The target was ketosteroid isomerase from Niastella yeongjuensis, or possibly one domain of it. The site combined a glycine-rich loop, a helical glutamate and a patch of largely hydrophobic side chains on neighboring strands and loops.

Target sequence: MLKNQALIKLAYVAFNARNIDAILEVMHPEVKWPMAWGGGYANGHDEVRDYWEKQWKELDPHVTPVGFRERENGTLEVEVAQLVKDLAGNILFDGKVFHVYVINDGLLQRMEIEQ

The binder was a nanobody, starting from this sequence: QVQLVESGGGLVQAGDSLRLSCAASGRTNYIWYLGWFRQAPGKERERVASIRLLGDTTDYADSVKGRFTISRDNAKRTLYLQMNTLKPEDTAVYYCAASEFSGVQYWGQGTQVTVSS

Co-folded model of the target and the binder:
């Protein structure tokens, strides 16, 4: 539990800093990460890198974990305060969502975004 | 919540045209991505066509470029897929999808398109 929370907090700090290499260090090589466009997953480190590099050309997202809960199925639910701006600074989304993680071998392997 | 309802699927002959519609309802003001996806038996779901609303940018899978056209009508909250020159390999269940800026995604129930040779 606490090791997994620390892992996720590290990933969010790195994401907000746009430090892709640091994020990928905590991701499983076979990670499945949901894409905000395309209705599917970025699979593996190369696709995740490509996805975020494209996203950050249009959007300025910021994610803050505000709560953690282990679900009955063993996944880790993170309540996230999320702020998404365009590159001009206009707010496009400001609200809460849930990130639900599957963690294997001490690495983030899969995430789902829920409302 | 956003609800998506597809319509317009059916059985057609190779070379025919078909137009799919996707009606959106509910809270749509955070939607920035709309797309059509398809899944053939025994295959993974694949993106067919999409619109990103910030730049009104469209994108198509290579297999449908020049044959399919994605469009939308904001007043009717409806997404369309015009499918021309249909081929048997276009046979699939077609899904409408929408994504919020938050990354939350919504899917329709799907509509079957069957193209006979």
């Amino acid at each position: 539990m606490l090791k997994n929370q620390a892992l996720i907090k590290l990933a969010y700090v790195a994401f907000n800093a746009r430090n892709i290499d640091a994020i990928l260090e905590v991701m499983h090589p076979e990670v499945k990460w949901p894409m905000a466009w395309g209705g599917g997953y970025a699979n593996g480190h190369d696709e995740v890198r490509d996805y975020w590099e494209k996203q950050w050309k249009e959007l300025d997202p910021h994610v803050t974990p505000v709560g953690f809960r282990e679900r009955e199925n063993g996944t880790l639910e993170v309540e996230v305060a999320q702020l998404v701006k365009d590159l001009a600074g206009n707010i496009l989304f400001d609200g809460k969502v849930f990130h639900v993680y599957v963690i294997n071998d001490g690495l983030l392997q899969r995430m789902e975004i829920e409302q | 919540q956003v609800q998506l309802v597809e319509s317009g699927g059916g059985l057609v002959q190779a070379g025919d045209s078909l137009r799919l519609s996707c009606a959106a309802s509910g809270r749509t003001n955070y939607i920035w991505y709309l797309g059509w996806f398809r899944q053939a038996p025994g295959k993974e779901r694949e993106r067919v066509a999409s619109i990103r609303l910030l730049g009104d940018t469209t994108d198509y899978a290579d297999s449908v470029k020049g044959r399919f056209t994605i469009s939308r009508d904001n007043a009717k909250r409806t997404l369309y897929l015009q499918m021309n020159t249909l081929k048997p390999e276009d046979t699939a269940v077609y899904y409408c999808a929408a994504s919020e800026f938050s990354g939350v995604q919504y899917w329709g129930q799907g509509t079957q398109v069957t193209v006979s040779s």

Positions were numbered sequentially along each chain, without an antibody numbering scheme. All structures and binding effects described here came from prediction, not from experiments. Each variant was built on and compared with the parent sequence, the best design up to that point, and its mutations were kept only if it became the new parent.

## Variant 1: positions 32 and 33

The first variant changed W to M at position 32 and Y to F at position 33, both in CDR1. W32 had packed against target W37 and L59, and Y33 against target W37 and G38.

The pair was predicted to stabilize the complex, giving a new parent sequence. Both positions kept their partners, M32 also reached target A36, and the nanobody's R52 settled against target W37. Flexible methionine may have fitted the loop more closely, though the credit could not be divided between the mutations.

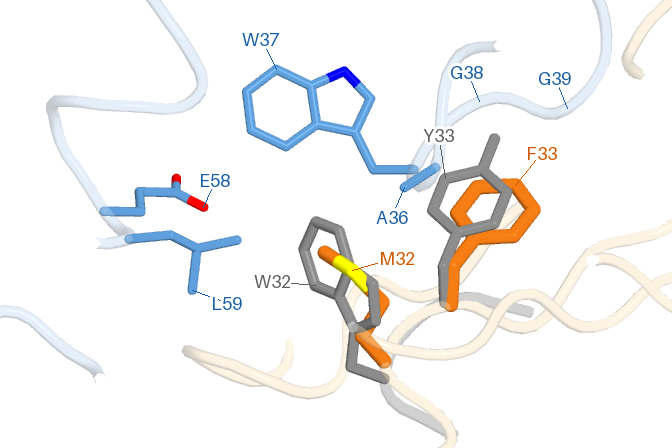
W to M at 32 and Y to F at 33 beside target A36 to G39, E58 and L59, with old side chains gray, new ones orange and target residues blue. Only one of the repeated predictions is pictured each time, with dashes for its possible hydrogen bonds; the description keeps to bonds found in a majority of the models.

## Variant 2: positions 30 and 54

Y to A at position 30 removed a CDR1 ring that rested on target F93. It came with L to Y at position 54, where the CDR2 leucine had only grazed target E58 and L59.

Predicted stability was essentially unchanged. A30 made no lasting contact, while Y54 lay against target L59, D86 and L92, so a loss and a gain may have canceled.

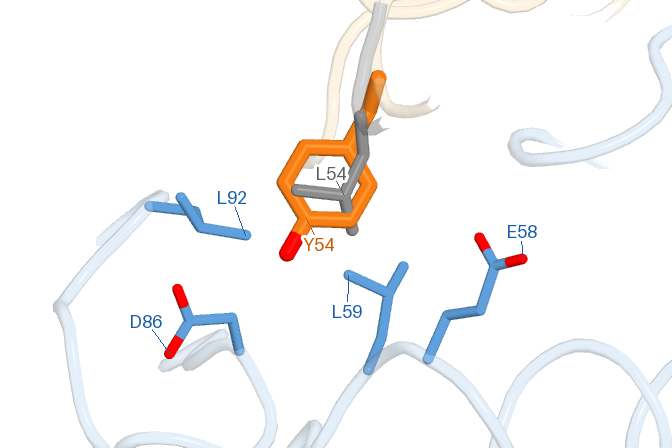
L to Y at 54, with target E58, L59, D86 and L92.

## Variant 3: positions 30 and 99

Next came Y to L at position 30 and S to Y at position 99. Y30 had touched target F93, while S99 in CDR3 sat against target A36 and hydrogen bonded to its backbone.

This variant came out far behind in the prediction, with no reliable binding pose. Tyrosine may have been hard to accommodate beside the target loop, but either mutation could have been responsible.

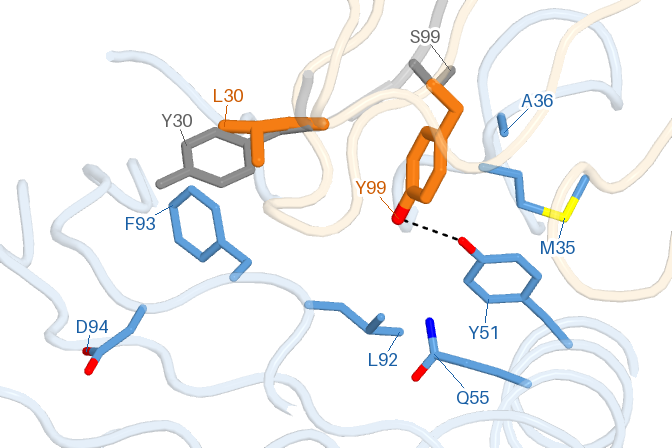
S to Y at 99 and Y to L at 30, near target M35, A36, L92 and F93.

## Variant 4: position 52

R to V at position 52 replaced a CDR2 arginine that lay against target W37 and formed a salt bridge with target E58.

The mutation was predicted to destabilize the complex severely, and the nanobody could not be placed with confidence. Short, uncharged valine presumably lacked both the reach and the charge to pair with the glutamate.

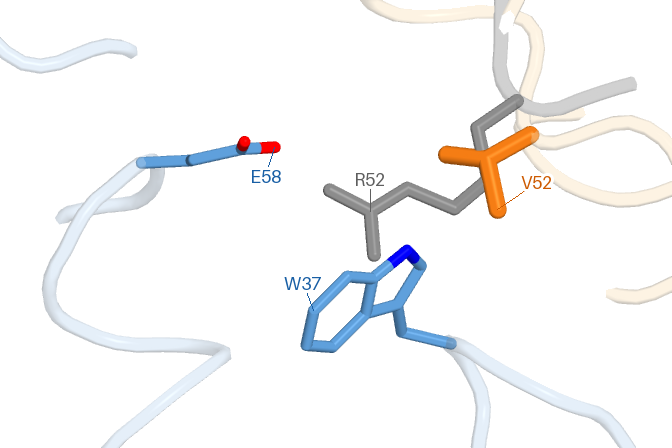
R to V at 52, with target W37 and E58.

## Variant 5: positions 33 and 99

This variant combined F to L at position 33 with S to F at position 99. F33 had packed on target W37 and G38, and S99 had bonded to the backbone of target A36.

It came out about level with the parent in the prediction. L33 lost steady contact, but F99 covered target W37, G38 and G39, perhaps taking over the missing ring's role. The nanobody's Y30 gained a bond to the backbone of target D94, while its M32 left target L59 and its R52 left target W37. An aromatic at 99 was thus tolerable, at least alongside a smaller residue at 33.

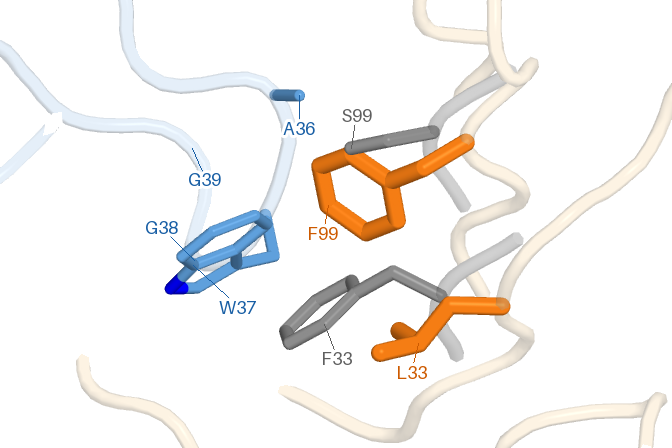
S to F at 99 and F to L at 33, beside target A36 to G39.

## Variant 6: position 102

The CDR3 mutation S to L at position 102 altered a residue that touched target F93 and used its own backbone to hydrogen bond with target Q82.

A large destabilization was predicted, and no dependable pose emerged. Leucine has the same backbone groups, so its branched side chain may have kept the loop from seating closely enough to use them.

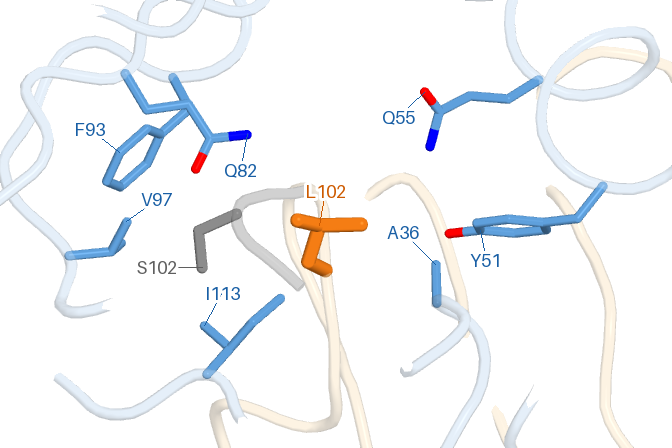
S to L at 102, near target Q82, F93, V97 and I113.

## Variant 7: positions 30 and 52

Y to L at position 30 was paired with R to S at position 52. The tyrosine had contacted target F93, and the arginine target W37 and E58.

The variant fell far behind in the prediction, its binding mode unresolved. Losing the salt bridge was a plausible cause, given variant 4, although L30 may have contributed.

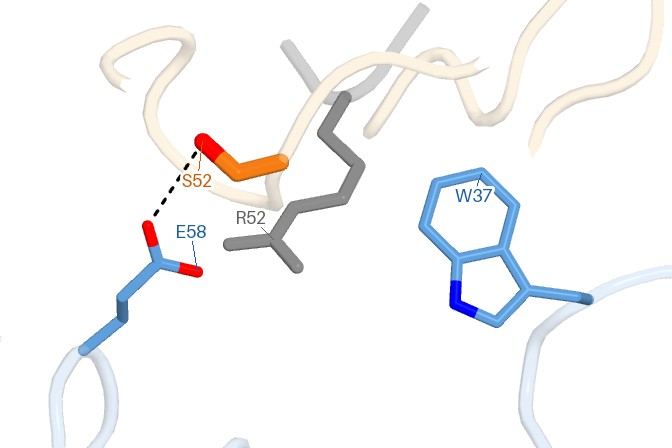
R to S at 52, with target W37 and E58.

## Variant 8: positions 52 and 103

Here the mutations were R to W at position 52 and G to N at position 103. R52 had engaged target W37 and E58, whereas G103 in CDR3 only brushed target A36 and I113.

Together they were predicted to destabilize the complex greatly, leaving no trustworthy pose. Tryptophan offered bulk but no charge for the glutamate, and the asparagine's effect could not be separated.

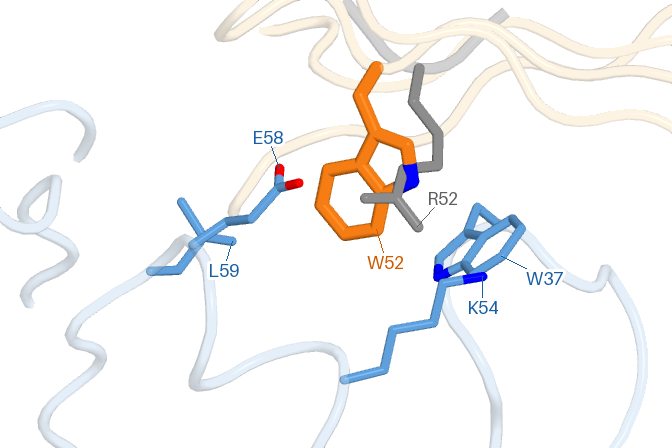
R to W at 52, among target W37, K54, E58 and L59.

## Variant 9: position 103

G to Y at position 103 put a large ring where glycine had made only glancing contact with target A36 and I113.

This mutation alone put the design far behind in the prediction, without a convincing pose. The glycine may have allowed a close approach to the target, or a backbone turn that other residues adopt less easily.

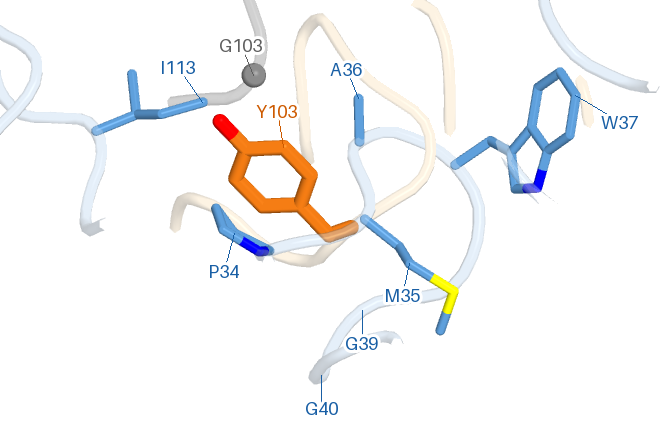
G to Y at 103, overlaid on the parent's pose, near target P34 to W37, G39, G40 and I113.

## Variant 10: positions 102 and 103

S to D at position 102 accompanied G to S at position 103. S102 had contacted target Q82 and F93, and G103 had skimmed target A36 and I113.

The predicted complex was strongly destabilized, and its geometry was uncertain. Burying a charge near hydrophobic residues could have been costly, as could giving up glycine's flexibility.

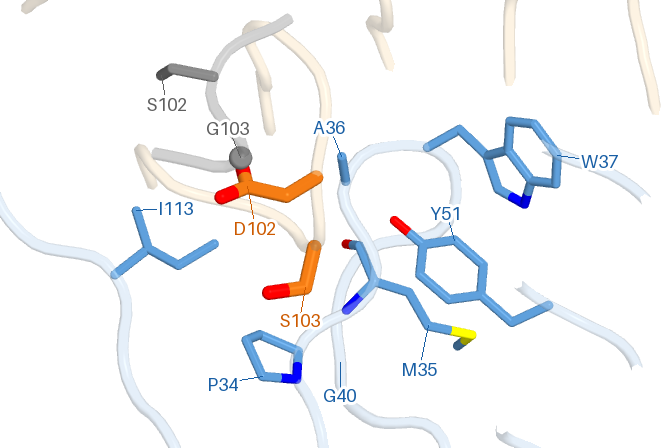
S to D at 102 and G to S at 103, overlaid on the parent's pose, near target P34 to W37 and I113.

## Variant 11: positions 30 and 103

Y to N at position 30 was tried with G to L at position 103. Y30 had leaned on target F93, and G103 had lain just within reach of target A36 and I113.

The variant came out behind in the prediction. N30 only grazed target L92, L103 packed against target A36, and the nanobody's framework W107 gained contact with target G39. A side chain could therefore fit at 103, though possibly with strain, and the lost tyrosine may also have mattered.

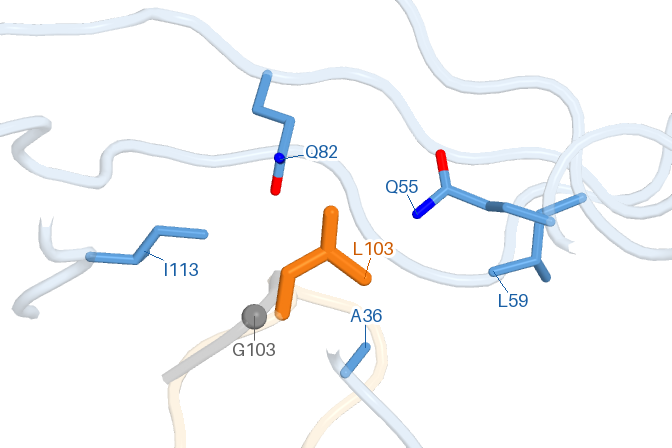
G to L at 103, with target A36, Q55, L59, Q82 and I113.

## Variant 12: positions 101 and 103

Two CDR3 residues changed, F to I at position 101 and G to I at position 103. F101 had packed against target L59 and L92, while G103 had slight contact with target A36 and I113.

These mutations were predicted to destabilize the complex sharply, and no pose could be trusted. Isoleucine branches next to the backbone, so it may have restricted the loop at either position.

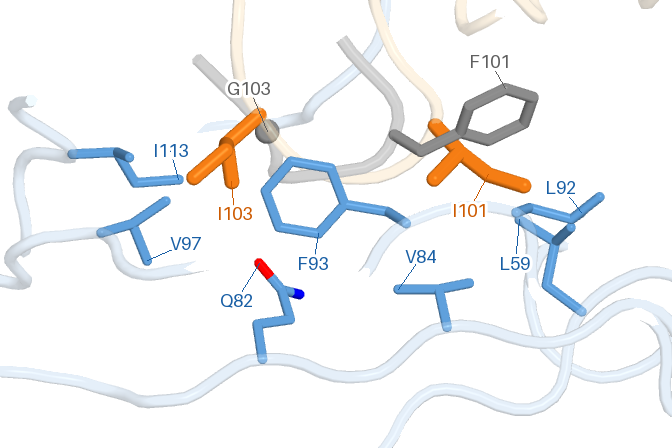
F to I at 101 and G to I at 103, near target L59, V84, L92 and I113.

## Variant 13: position 52

R to P at position 52 exchanged the partner of target W37 and E58 for a small, rigid residue.

Proline was predicted to destabilize the complex. P52 barely reached target W37 and the salt bridge was gone, again suggesting that the charge pair mattered. The contacts did not explain why proline cost less than valine.

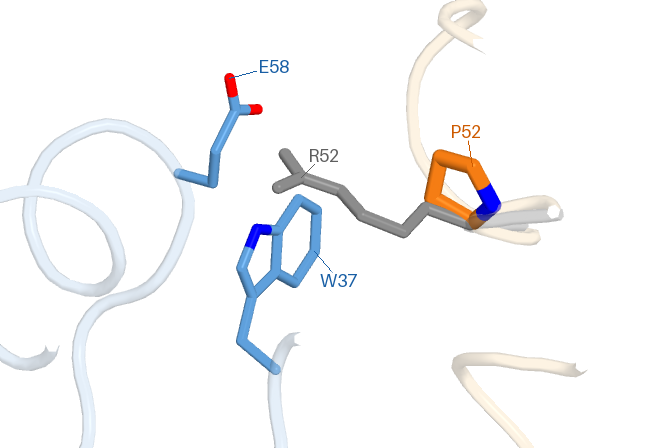
R to P at 52, with target W37 and E58.

## Variant 14: positions 30 and 98

This variant carried Y to K at position 30 and A to L at position 98. Y30 had packed on target F93, while A98, at the base of CDR3, had no consistent target contact.

It came out ahead in the prediction and became the parent sequence. K30 lay against target L92, and L98 remained out of contact. The nanobody's Q105 gained packing on target A36, while its M32 lost target L59. Lysine's hydrocarbon stem may have suited the leucine, or L98 may have supported CDR3 from within, but neither mutation was tested alone.

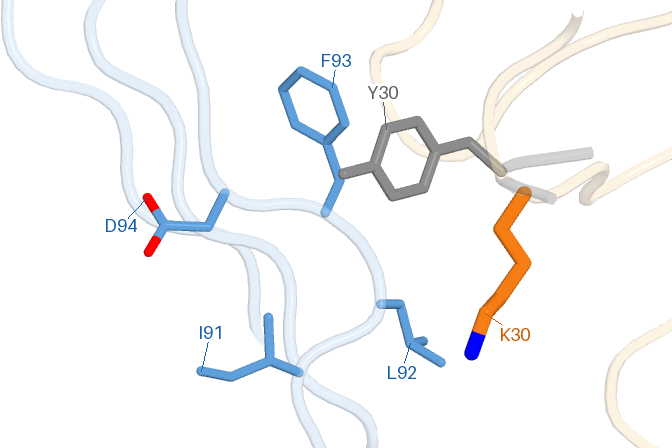
Y to K at 30, beside target I91 to D94.

## Variant 15: positions 99 and 102

S to I at position 99 and S to G at position 102 replaced two CDR3 serines. S99 had bonded to target A36, and S102 had bonded to target Q82 while touching target F93.

The prediction placed this variant far behind. I99 still touched target A36 without the hydrogen bond, and G102 only skimmed target Q82, F93, V97 and I113. The nanobody's M32 and Q105 also lost their packing on target W37 and A36, respectively. Losing both serines' bonds probably loosened CDR3.

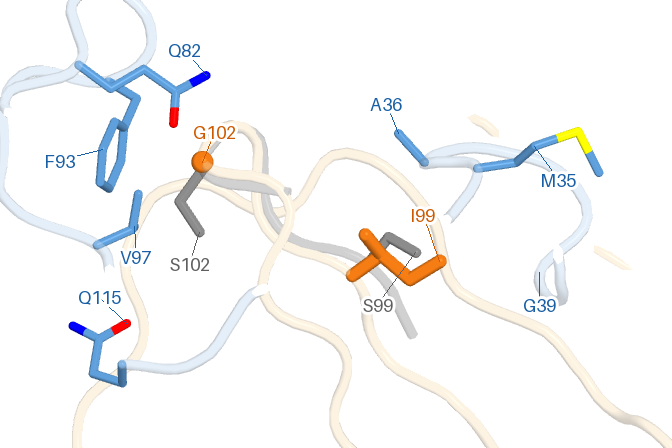
S to G at 102 and S to I at 99, near target A36, Q82, F93 and V97.

## Variant 16: position 102

S to H at position 102 introduced a polar ring at the residue contacting target Q82 and F93.

The complex was predicted to be destabilized. H102 packed on target F93, V97 and Q115 and hydrogen bonded to the last, while the nanobody's K30 bonded to the backbone of target I91. However, the bond to target Q82 disappeared, as did the packing of nanobody V104 on target Q115. The new contacts apparently did not repay those they displaced.

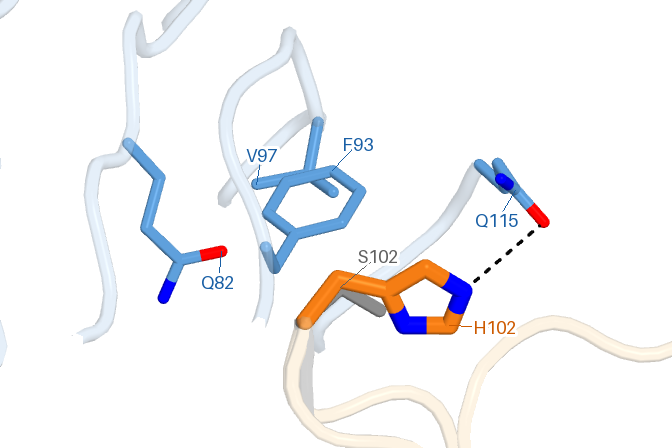
S to H at 102, with target Q82, F93, V97 and Q115.

## Variant 17: position 105

Q to Y at position 105 changed a CDR3 glutamine that rested against target A36.

Tyrosine was predicted to stabilize the complex, and this became the parent sequence. Y105 packed on target A36, W37 and G39 and hydrogen bonded to the backbone of those residues and of target M35. The nanobody's M32 regained target L59, although its S99 lost packing on target A36. Glycine-rich loops leave backbone exposed, which likely suited a flat ring tipped with a hydroxyl.

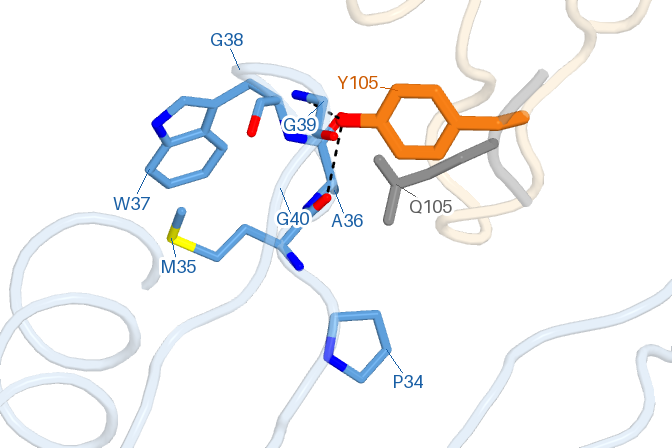
Q to Y at 105, along target P34 to G40.

## Variant 18: position 101

F to L at position 101 trimmed a side chain that packed against target L59, V84 and L92.

The variant came out far behind in the prediction. L101 kept target L59 and L92 but missed V84. Elsewhere, nanobody M32 lost target L59, S102 lost its bond to target Q82, and Y105 lost its bond to target A36. The full ring seemed necessary to fill this patch and position the surrounding residues.

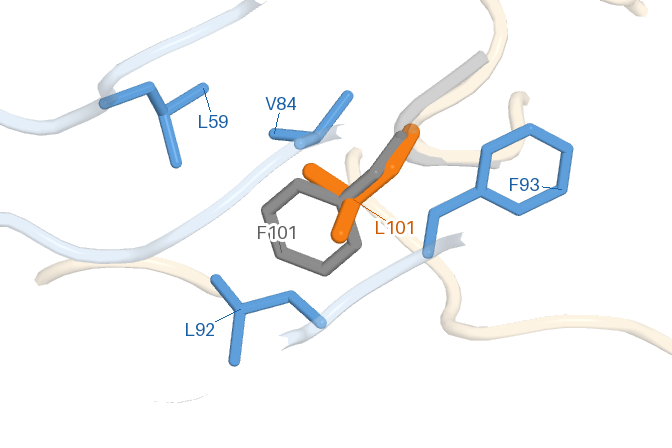
F to L at 101, with target L59, V84, L92 and F93.

## Variant 19: positions 101 and 105

F to N at position 101 was combined with Y to F at position 105. F101 had covered target L59, V84 and L92, and Y105 had packed and bonded along the target's glycine-rich loop.

The pair was predicted to destabilize the complex heavily, with no credible pose. Polar asparagine was probably a poor match for the hydrophobic patch. Since even leucine had been costly there, the value of the hydroxyl at 105 remained unresolved.

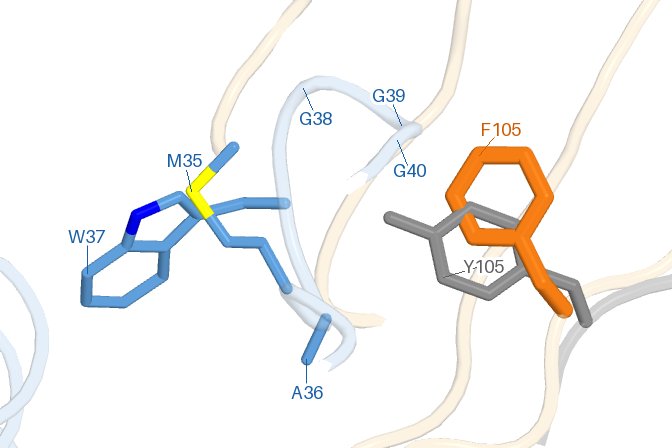
Y to F at 105, beside target M35 to G40.

## What the target wanted

The best design was variant 17, which came out far ahead of the start in the prediction and had a confidently modelled interface. It carried Y to K at position 30, W to M at 32, Y to F at 33, A to L at 98 and Q to Y at 105.

Final sequence: QVQLVESGGGLVQAGDSLRLSCAASGRTNKIMFLGWFRQAPGKERERVASIRLLGDTTDYADSVKGRFTISRDNAKRTLYLQMNTLKPEDTAVYYCALSEFSGVYYWGQGTQVTVSS

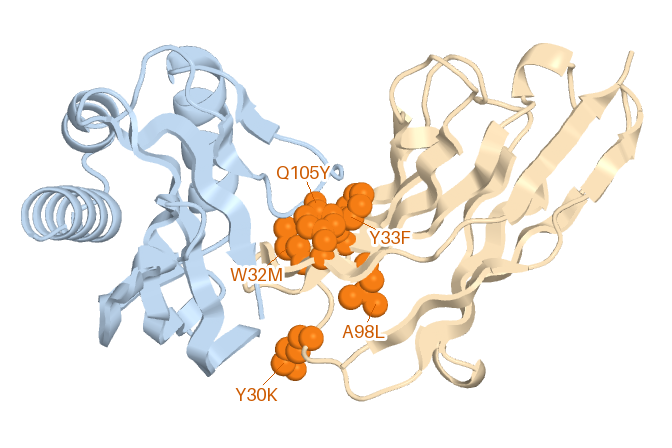
The final complex, with the target pale blue, the nanobody pale orange and side chains that differ from the start shown as orange spheres.

The predictions favored a binder with phenylalanine at 101 to fill the target's L59, V84 and L92 patch, arginine at 52 to pair with target E58, and tyrosine at 105 to pack and hydrogen bond along the glycine-rich loop. Methionine at 32 and phenylalanine at 33 together supplied hydrophobic packing around target W37. Lysine at 30 with leucine at 98 was likewise favored as a pair, while positions 30, 54 and 99 tolerated some change in the right company.

In the middle of CDR3, the predictions favored staying small, with serine at 102 preserving the backbone bond to target Q82 and glycine at 103. The changes to avoid were removing the charge at 52, shrinking the ring at 101 and adding bulk at 102 or 103, even when the larger side chain made new contacts.